# Nanobody design against a Leptospira CHC2 zinc finger domain-containing protein

Target, the Leptospira CHC2 zinc finger domain-containing protein (possibly a single domain of it): MSNPPRPTLEELKRTVDLASLVRSYGVELKNHGKNLVGRCPFHEDKTPSFVVTPTKNLWHCMGACQTGGSAIDFVMKKEGVRIREAI

Starting nanobody binder, numbered sequentially rather than by an antibody scheme: QVQLVESGGGLVQPRGSLRLSCAASGFTSSILVMSWYRQAPGKEREMVSTILSDGDLTNYSDSVKGRFTISRDNAKNTVYLHMNSLKPEDTAVYYCNANLGYSRPWGQGTQVTVSS

The two are predicted to dock like this:
């Protein structure tokens, strides 16, 4: 039986504060209006381009990656799972 | 579903200007980010510009910085790409993209041709 990480994937989807999760991976986030902004953890860039939108609990890289998603998408990308194959 | 329709492409002389539009319809409240990409013949599709759904932050590729401006009209769910100082190198099909987290729908593209 192929279980996702117990029960963290389902709970990540529903209950995890994304900003806290992102910070737990070592990403510094600073306030920028309604958003939190930092350096993208998935590519090297000199300009902060990683955005967390707390009201939607979603993230997006505005730099080289140009990808985004939920807490599950963030964890899958940090753990090396390709976005296209996450489903 | 979100649907994206680009418009505003055409033939333009060097140093000319164009404004592209990307109208979004459907479940647009779930859009996080809207972007413009372009693909010239024989090249890979490349990012041109990106705008947060709230209009707070924008980003540009180095090749267009200072010449192109992305903007958004929240009421119309439409994103614009204002292209100035156009060069033959800007000739490409320009695609609009929306990021919803769970999917990334694309428009069909609009051709921009800058004559030499």
């Amino acid at each position: 039986m192929s279980n996702p990480p117990r029960p963290t994937l389902e709970e990540l989807k529903r209950t995890v504060d994304l900003a806290s999760l992102v910070r737990s991976y070592g990403v510094e986030l600073k306030n920028h209006g309604k958003n939190l902004v930092g350096r993208c953890p998935f590519h090297e860039d000199k300009t902060p381009s990683f955005v967390v939108t707390p009201t939607k609990n979603l993230w997006h890289c505005m730099g080289a990656c140009q990808t985004g998603g939920s807490a599950i998408d963030f964890v899958m990308k940090k753990e090396g799972v390709r976005i296209r194959e996450a489903i | 579903q979100v649907q994206l329709v680009e418009s505003g492409g055409g033939l333009v002389q060097p140093r000319g200007s164009l404004r592209l539009s990307c109208a979004a319809s459907g479940f647009t409240s779930s859009i996080l980010v809207m972007s413009w990409y372009r693909q010239a013949p024989g090249k890979e599709r490349e990012m041109v510009s990106t705008i947060l759904s709230d209009g707070d932050l924008t980003n540009y590729s180095d090749s267009v910085k200072g010449r192109f401006t992305i903007s958004r009209d929240n009421a119309k769910n439409t994103v614009y790409l204002h292209m100035n100082s156009l060069k033959p190198e800007d000739t490409a099909v320009y695609y609009c993209n929306a990021n919803l987290g769970y999917s990334r729908p694309w428009g069909q593209g609009t051709q921009v041709t800058v004559s030499s």

All structures and outcomes here were computed, so they are plausible predictions that no experiment has verified.

## Trial 1: L32I

The binder's Leu32, in CDR1, rested against Leu58 on a target strand. Changing it to isoleucine left the modelled interface about as good as before, and the starting sequence remained the working design. Ile32 kept that contact and also reached the target's Lys56. The two isomers probably offered much the same nonpolar surface.

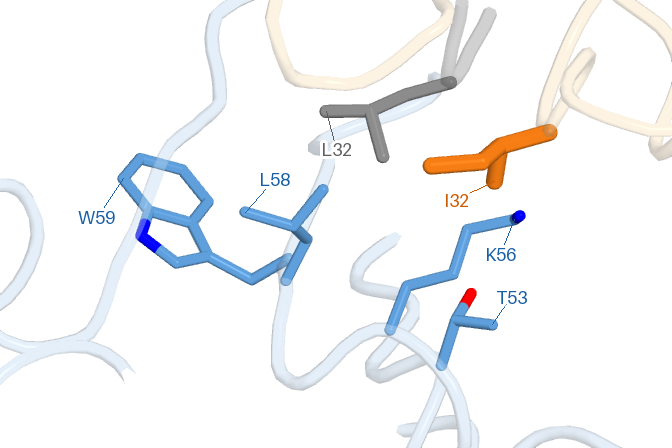
L32I beside target Thr53, Lys56, Leu58 and Trp59, with the old side chain in gray, the new one in orange and target residues in blue. In every panel, a dashed line is a polar contact in that particular model; the discussion ignores those that don't recur across predictions.

## Trial 2: L32H+S53T

The binder's Leu32 lay against target Leu58, while its Ser53, in CDR2, hydrogen-bonded to target Lys56. The modelled interface improved greatly, and both mutations entered the working design.

His32 hydrogen-bonded to the target's Thr53 and nestled against that residue, Lys56, Leu58 and Trp59. The binder's new Thr53 only grazed target Lys56. A flat ring with polar nitrogens plausibly suited this mixed polar and nonpolar patch, although the two mutations were not tested apart.

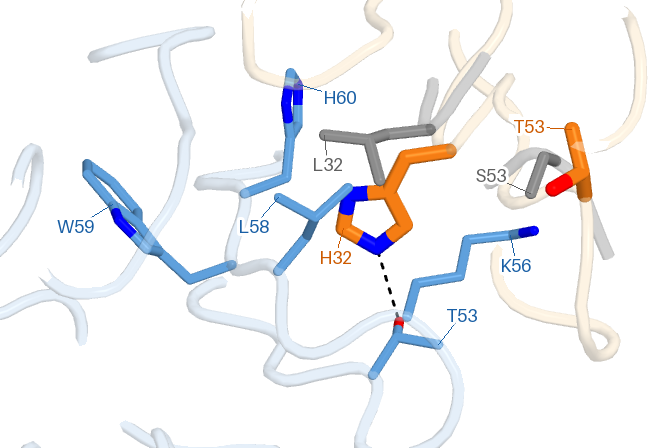
L32H+S53T with target Thr53, Lys56, Leu58, Trp59 and His60.

## Trial 3: R104K

Arg104, in the binder's CDR3, hydrogen-bonded to the backbone of target Gln66. The lysine variant performed about equally in silico and was not kept. Lys104 bonded to target Thr67 instead, so one long, positive side chain apparently substituted for the other.

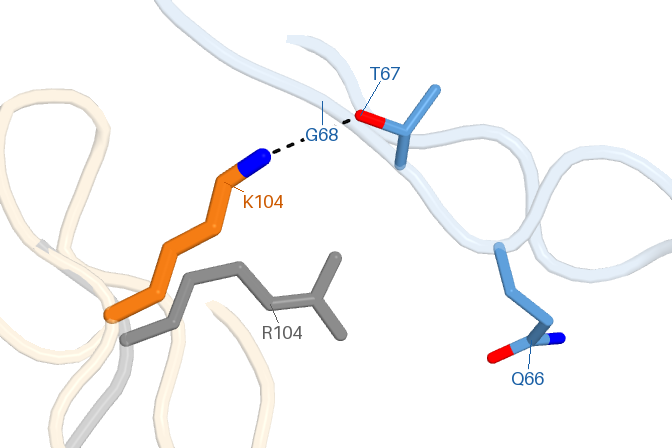
R104K near target Gln66, Thr67 and Gly68.

## Trial 4: T53Y+L57T

In CDR2, the binder's Thr53 scarcely met target Lys56, and its Leu57 leaned on target His32 and Val51. This pair underperformed severely in silico and was discarded. The model could not place the binder reliably, leaving no new contacts to interpret. A bulky tyrosine may have crowded the loop, or the short threonine may have sacrificed useful packing.

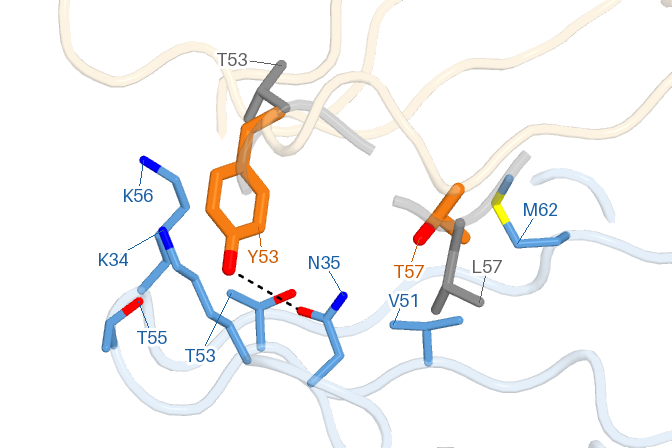
T53Y+L57T with target Lys34, Asn35, Val51, Thr53, Thr55, Lys56 and Met62.

## Trial 5: H32L+T50Y

The binder's His32 occupied the patch around target Thr53 and Leu58. Its Thr50, in CDR2, touched target Met62 and hydrogen-bonded to Gln66. With both replaced, the modelled interface deteriorated sharply, and the working design stood.

No dependable binding geometry emerged. Leucine could not supply histidine's hydrogen bond, but the starting design had held a pose with Leu32, which cast some suspicion on the large ring at position 50.

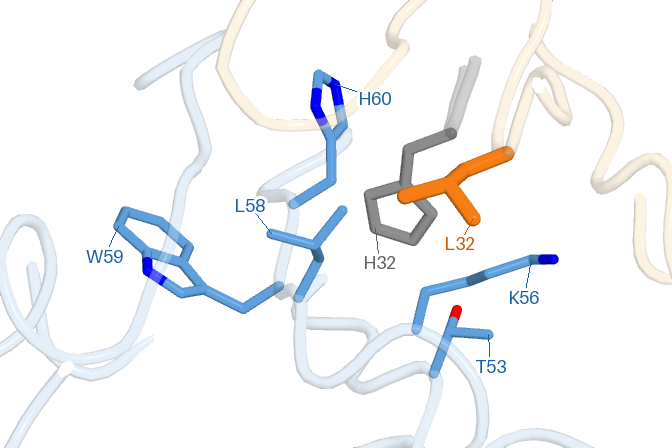
H32L, from H32L+T50Y, with target Thr53, Lys56, Leu58, Trp59 and His60.

## Trial 6: G101P

Gly101, in the binder's CDR3, had only faint contact with target Leu58, Gly69 and Asp73. Proline made no clear difference in silico and was not adopted here. Its ring settled against target Leu58, while the binder's His32 lost its packing with target Lys56, so gains and losses may have cancelled.

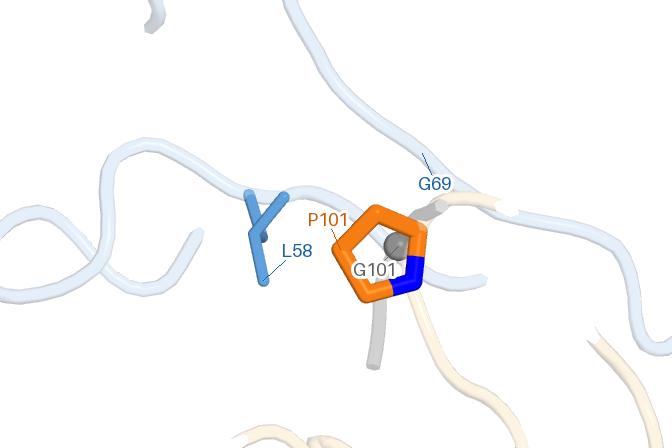
G101P beside target Leu58 and Gly69.

## Trial 7: G101S

The same lightly engaged binder glycine, next to target Leu58, became serine. The modelled interface was essentially no better or worse, so glycine stayed. Ser101 also reached target Leu58, suggesting that this position accepted small side chains but gained little from that contact alone.

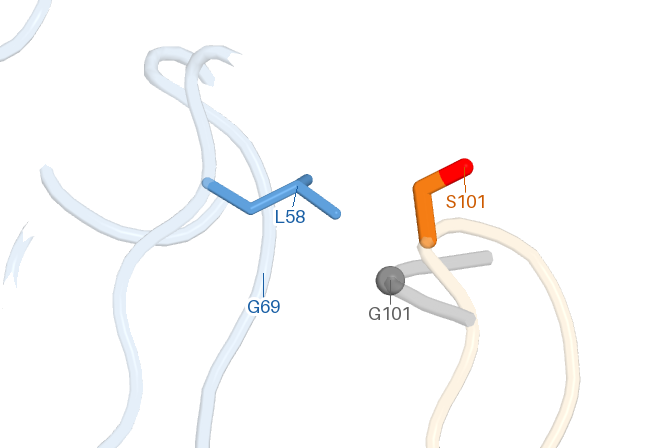
G101S beside target Leu58 and Gly69.

## Trial 8: L57D

The binder's Leu57 covered His32 and Val51 on the target's strands. Aspartate underperformed in silico and was rejected. Asp57 formed hydrogen bonds with target His32 and Asn35 but gave up the nonpolar contact with Val51. Those bonds probably did not repay the lost packing and the cost of stripping water from a carboxylate.

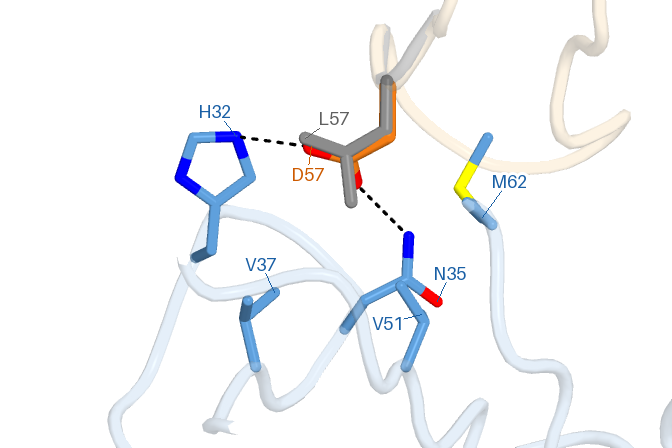
L57D with target His32, Asn35, Val37, Val51 and Met62.

## Trial 9: L52V

Leu52, in the binder's CDR2, sat against target Val51 and Met62. Valine outperformed it in silico and joined the working design.

Val52 retained only the Met62 contact, but the nearby binder Asp54 now pressed against target Thr53 and hydrogen-bonded to Thr55. The shorter side chain may have let CDR2 seat more closely, which would place the benefit in a neighbour's contacts.

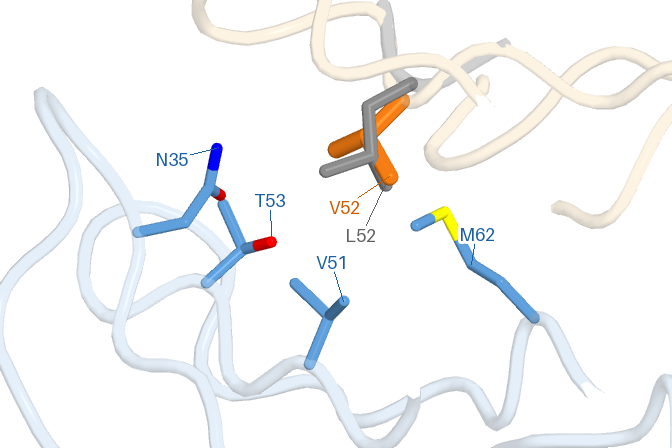
L52V with target Asn35, Val51, Thr53 and Met62.

## Trial 10: I31V+G55Y

The binder's Ile31, in CDR1, brushed target Lys56, and its Gly55, in CDR2, brushed target Lys34. The double mutant fell far short of the working design in silico and was dropped.

Val31 remained marginal, while Tyr55 lay against target Lys34 and Asn35. The binder's Asp54 lost its backbone hydrogen bond to target Asn35 and its packing with Thr53. Replacing a flexible glycine may have distorted the loop, though a contribution from Val31 could not be excluded.

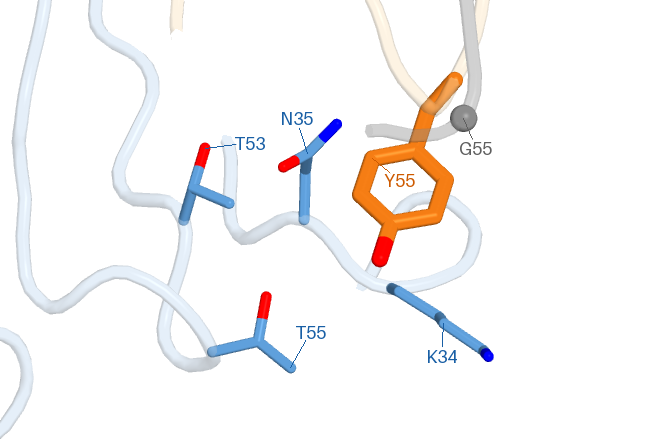
G55Y, from I31V+G55Y, with target Lys34, Asn35, Thr53 and Thr55.

## Trial 11: H32N+L57I

The binder's His32 bonded to target Thr53 and contacted Lys56, Leu58 and Trp59, while its Leu57 rested on target Val51 and Met62. A large deterioration of the modelled interface followed, and neither mutation was kept.

Asn32 preserved the hydrogen bond but packed only against target Leu58. Ile57 touched target His32, Asn35 and Val51 and no longer met Met62. The hydrogen bond at binder position 32 was thus not enough to rescue the pair, perhaps because the ring's breadth or leucine's shape also mattered.

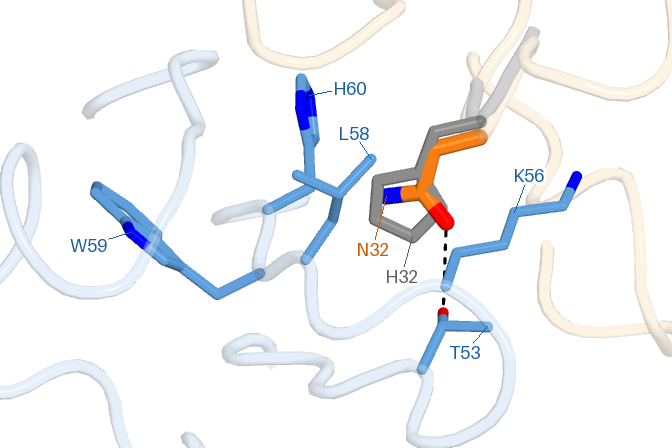
H32N, from H32N+L57I, with target Thr53, Lys56, Leu58, Trp59 and His60.

## Trial 12: R104K

This mutation was repeated in the design carrying Val52, where the binder's Arg104 still bonded to the backbone of target Gln66. The modelled interface held roughly level, and arginine was retained. Lys104 again bonded to target Thr67, consistent with a site that tolerated either basic residue.

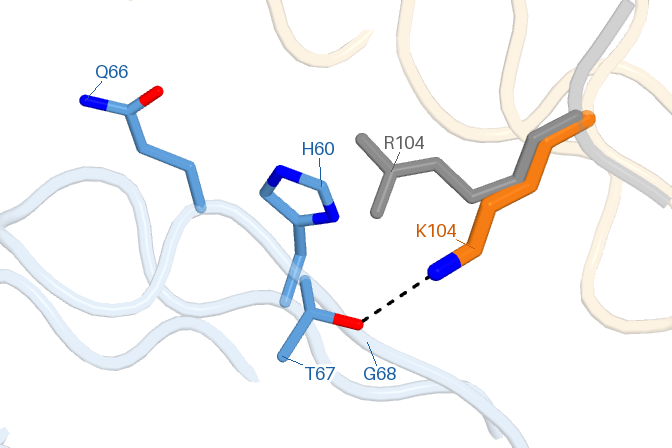
R104K with target His60, Gln66, Thr67 and Gly68.

## Trial 13: S30N+D54R

Ser30, in the binder's CDR1, hardly reached target Lys56. The binder's Asp54 formed a salt bridge with that lysine, touched target Thr53, and hydrogen-bonded to Thr55 and, through its own backbone, Asn35. In silico the variant underperformed by a wide margin and was set aside.

Its position on the target could not be predicted with confidence. Arginine would put a positive charge beside target Lys56, making repulsion a likely cause, although Asn30 was not tested separately.

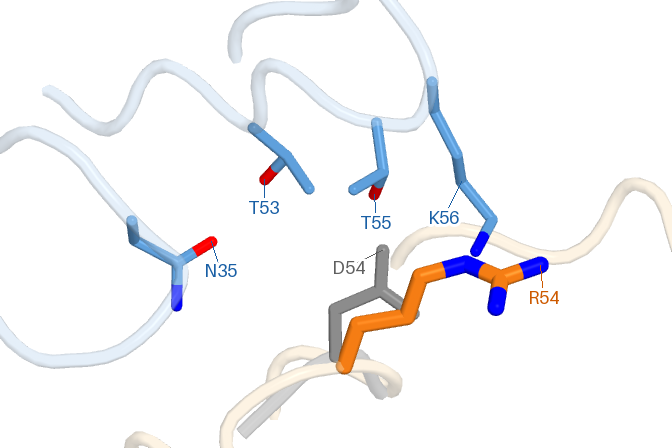
D54R, from S30N+D54R, laid onto the earlier design's pose with target Asn35, Thr53, Thr55 and Lys56.

## Trial 14: I31D

The binder's Ile31 made only glancing contact with target Lys56. With aspartate there, the modelled interface deteriorated drastically, so isoleucine stayed. The model found no convincing arrangement of the complex. The contacts did not explain this, since an acid near a lysine might have seemed favorable. Isoleucine may instead have supported the shape of CDR1.

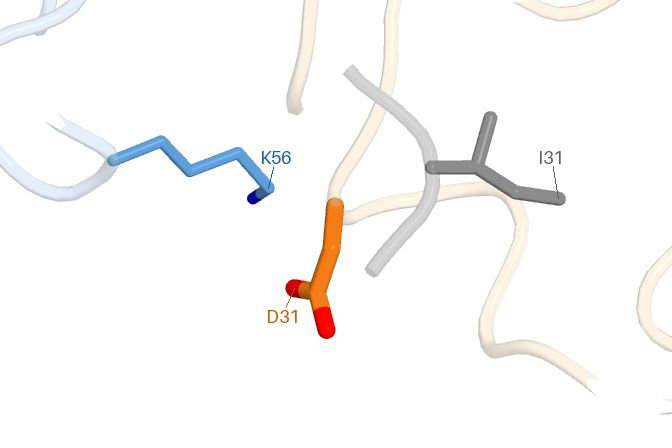
I31D laid onto the earlier design's pose near target Lys56.

## Trial 15: S29G+V52A

Ser29, in the binder's CDR1, skimmed target Lys56, and the binder's Val52 pressed on target Met62. Shortening both produced a design that underperformed heavily in silico and was not carried forward.

Gly29 had no stable contact, and Ala52 scarcely reached target Met62. The binder's Asp54 also lost its bond to target Thr55. Although trimming leucine to valine had helped, alanine may have been too small to support the loop, and glycine may have loosened CDR1.

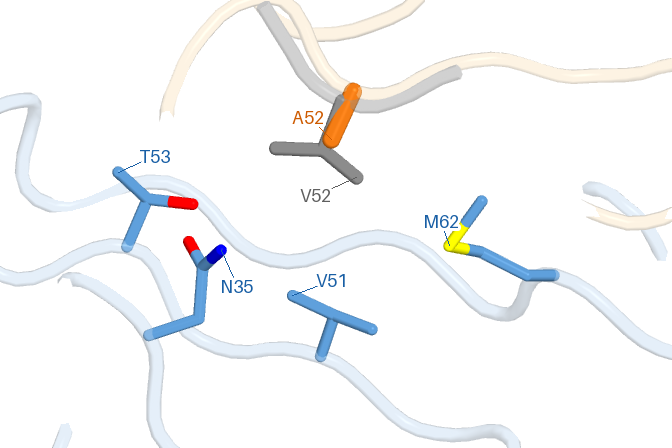
V52A, from S29G+V52A, with target Asn35, Val51, Thr53 and Met62.

## Trial 16: G55E+T58G

In CDR2, the binder's Gly55 and Thr58 lightly touched target Lys34 and Met62, respectively. The modelled interface deteriorated steeply, leaving the working design unchanged.

Glu55 hydrogen-bonded to target His32, Asn35 and the Lys34 backbone, while Gly58 stayed peripheral. However, the binder's Asp54 lost its bonds to target Asn35 and Thr55 and its packing with Thr53. As with tyrosine, a side chain at position 55 seemed to gain contacts at its neighbour's expense, though both variants carried a second mutation.

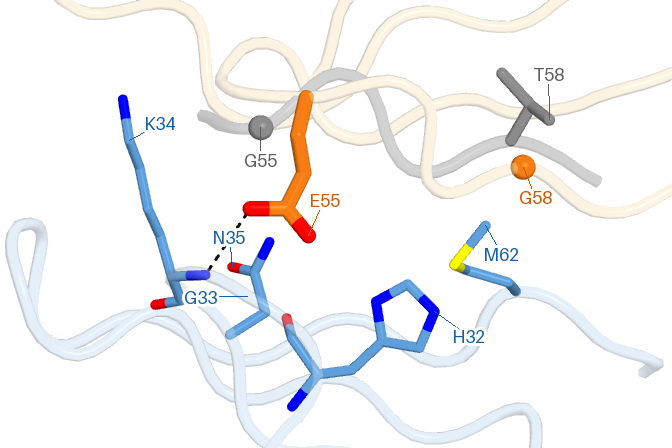
G55E+T58G with target His32, Gly33, Lys34, Asn35 and Met62.

## Trial 17: T50Q+G101P

The binder's Thr50 touched target Met62 and hydrogen-bonded to Gln66, while its Gly101 sat loosely near target Leu58. Together the mutations improved the modelled interface, and both became part of the working design.

Gln50 kept threonine's partners, and Pro101 rested on target Leu58. The binder's Asp54 added packing against target Lys56, while its Asn99 lost a hydrogen bond to target His60. Proline alone had been neutral in an earlier design, pointing tentatively to glutamine's longer reach or to the combination. The contacts did not settle which.

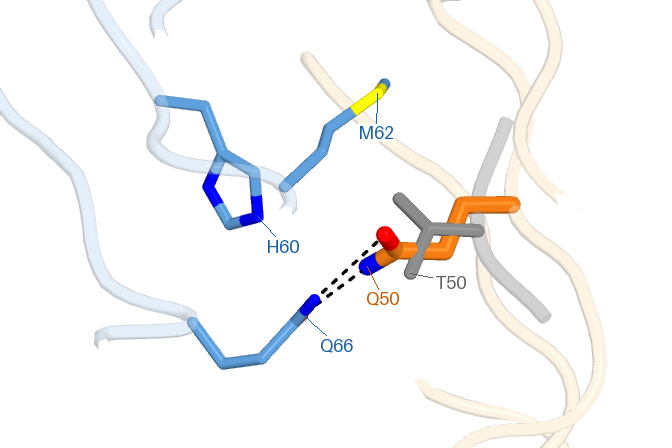
T50Q, from T50Q+G101P, with target His60, Met62 and Gln66.

## Trial 18: V52A+L57Y

The binder's Val52 now only skirted target Asn35, Val51, Thr53 and Met62, while its Leu57 lay across target His32, Val51 and Met62. The variant greatly underperformed in silico and was abandoned.

Ala52 contacted target His60, and Tyr57 kept Val51 and Met62 but lost the target's His32. The binder's Asp54 lost its backbone bond to target Asn35. Removing bulk at one position and adding it at another probably shifted CDR2.

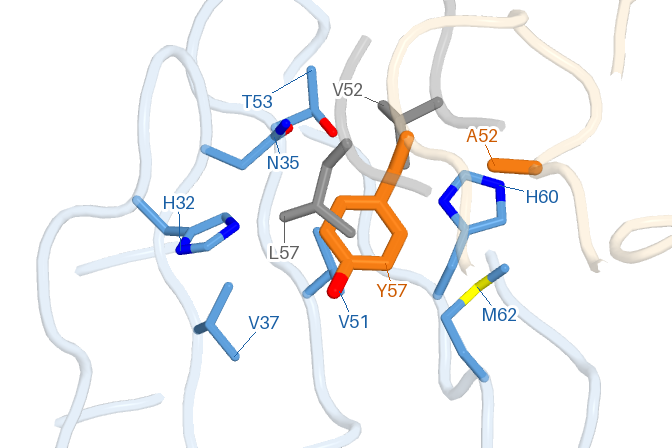
V52A+L57Y with target His32, Asn35, Val37, Val51, Thr53, His60 and Met62.

## Trial 19: D54L

The binder's Asp54 engaged target Asn35, Thr53 and Thr55 and formed the salt bridge with Lys56. Leucine caused a severe deterioration of the modelled interface, and aspartate was kept. No trustworthy placement of the binder remained. Because leucine is of broadly similar size but has neither charge nor side-chain hydrogen bonding, this single mutation suggested that the carboxylate was central to the interface.

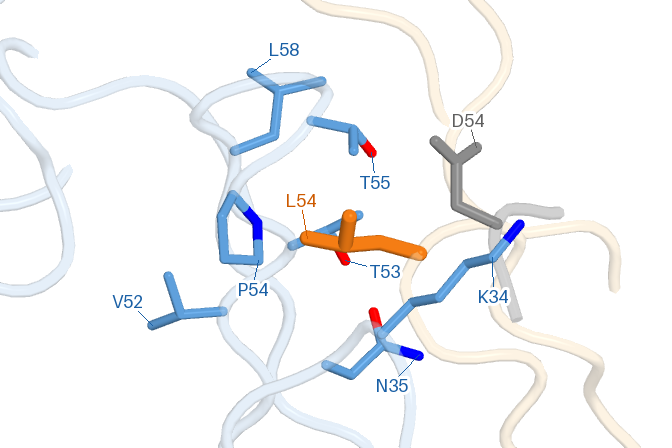
D54L laid onto the earlier design's pose with target Lys34, Asn35, Val52, Thr53, Pro54, Thr55 and Leu58.

## The final design and the target's preferences

The best design overall came from trial 17 and carried L32H+T50Q+L52V+S53T+G101P. It far outperformed the starting nanobody in silico, and its interface was predicted with confidence.

Final sequence: QVQLVESGGGLVQPRGSLRLSCAASGFTSSIHVMSWYRQAPGKEREMVSQIVTDGDLTNYSDSVKGRFTISRDNAKNTVYLHMNSLKPEDTAVYYCNANLPYSRPWGQGTQVTVSS

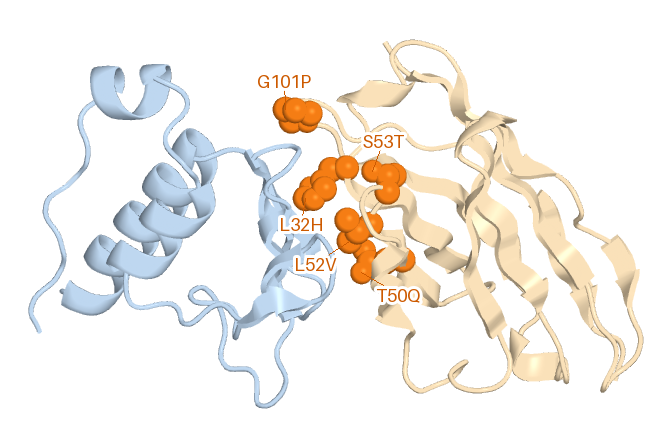
The whole final complex, with the target in pale blue, the binder in pale orange and side chains that differ from the start as orange spheres.

The predictions favored a binder anchored by Asp54, whose small acidic side chain met target Thr55 and Lys56, and by His32, whose polar ring bonded to target Thr53 and covered Leu58 and Trp59. At binder position 57 they favored leucine, a nonpolar side chain spanning target His32, Val51 and Met62. Position 52 did best with a compact valine, and position 50 suited a polar residue, finally glutamine, that could touch target Met62 and bond to Gln66.

The binder's Val33 and Asn99 against target His60, Asn59 against Met62, and framework Tyr37 bonded to Gln66 completed the interface but were never varied. Binder position 101 accepted glycine, serine or proline, and position 104 either arginine or lysine.

The predictions argued against leucine at binder position 54 and aspartate at 31 or 57. Less certainly, because the evidence came from paired mutations, they disfavored arginine at 54, alanine at 52, replacing Gly55, and tyrosine at the CDR2 positions tried. Above all, they favored preserving the seating of Asp54 over adding new contacts around it.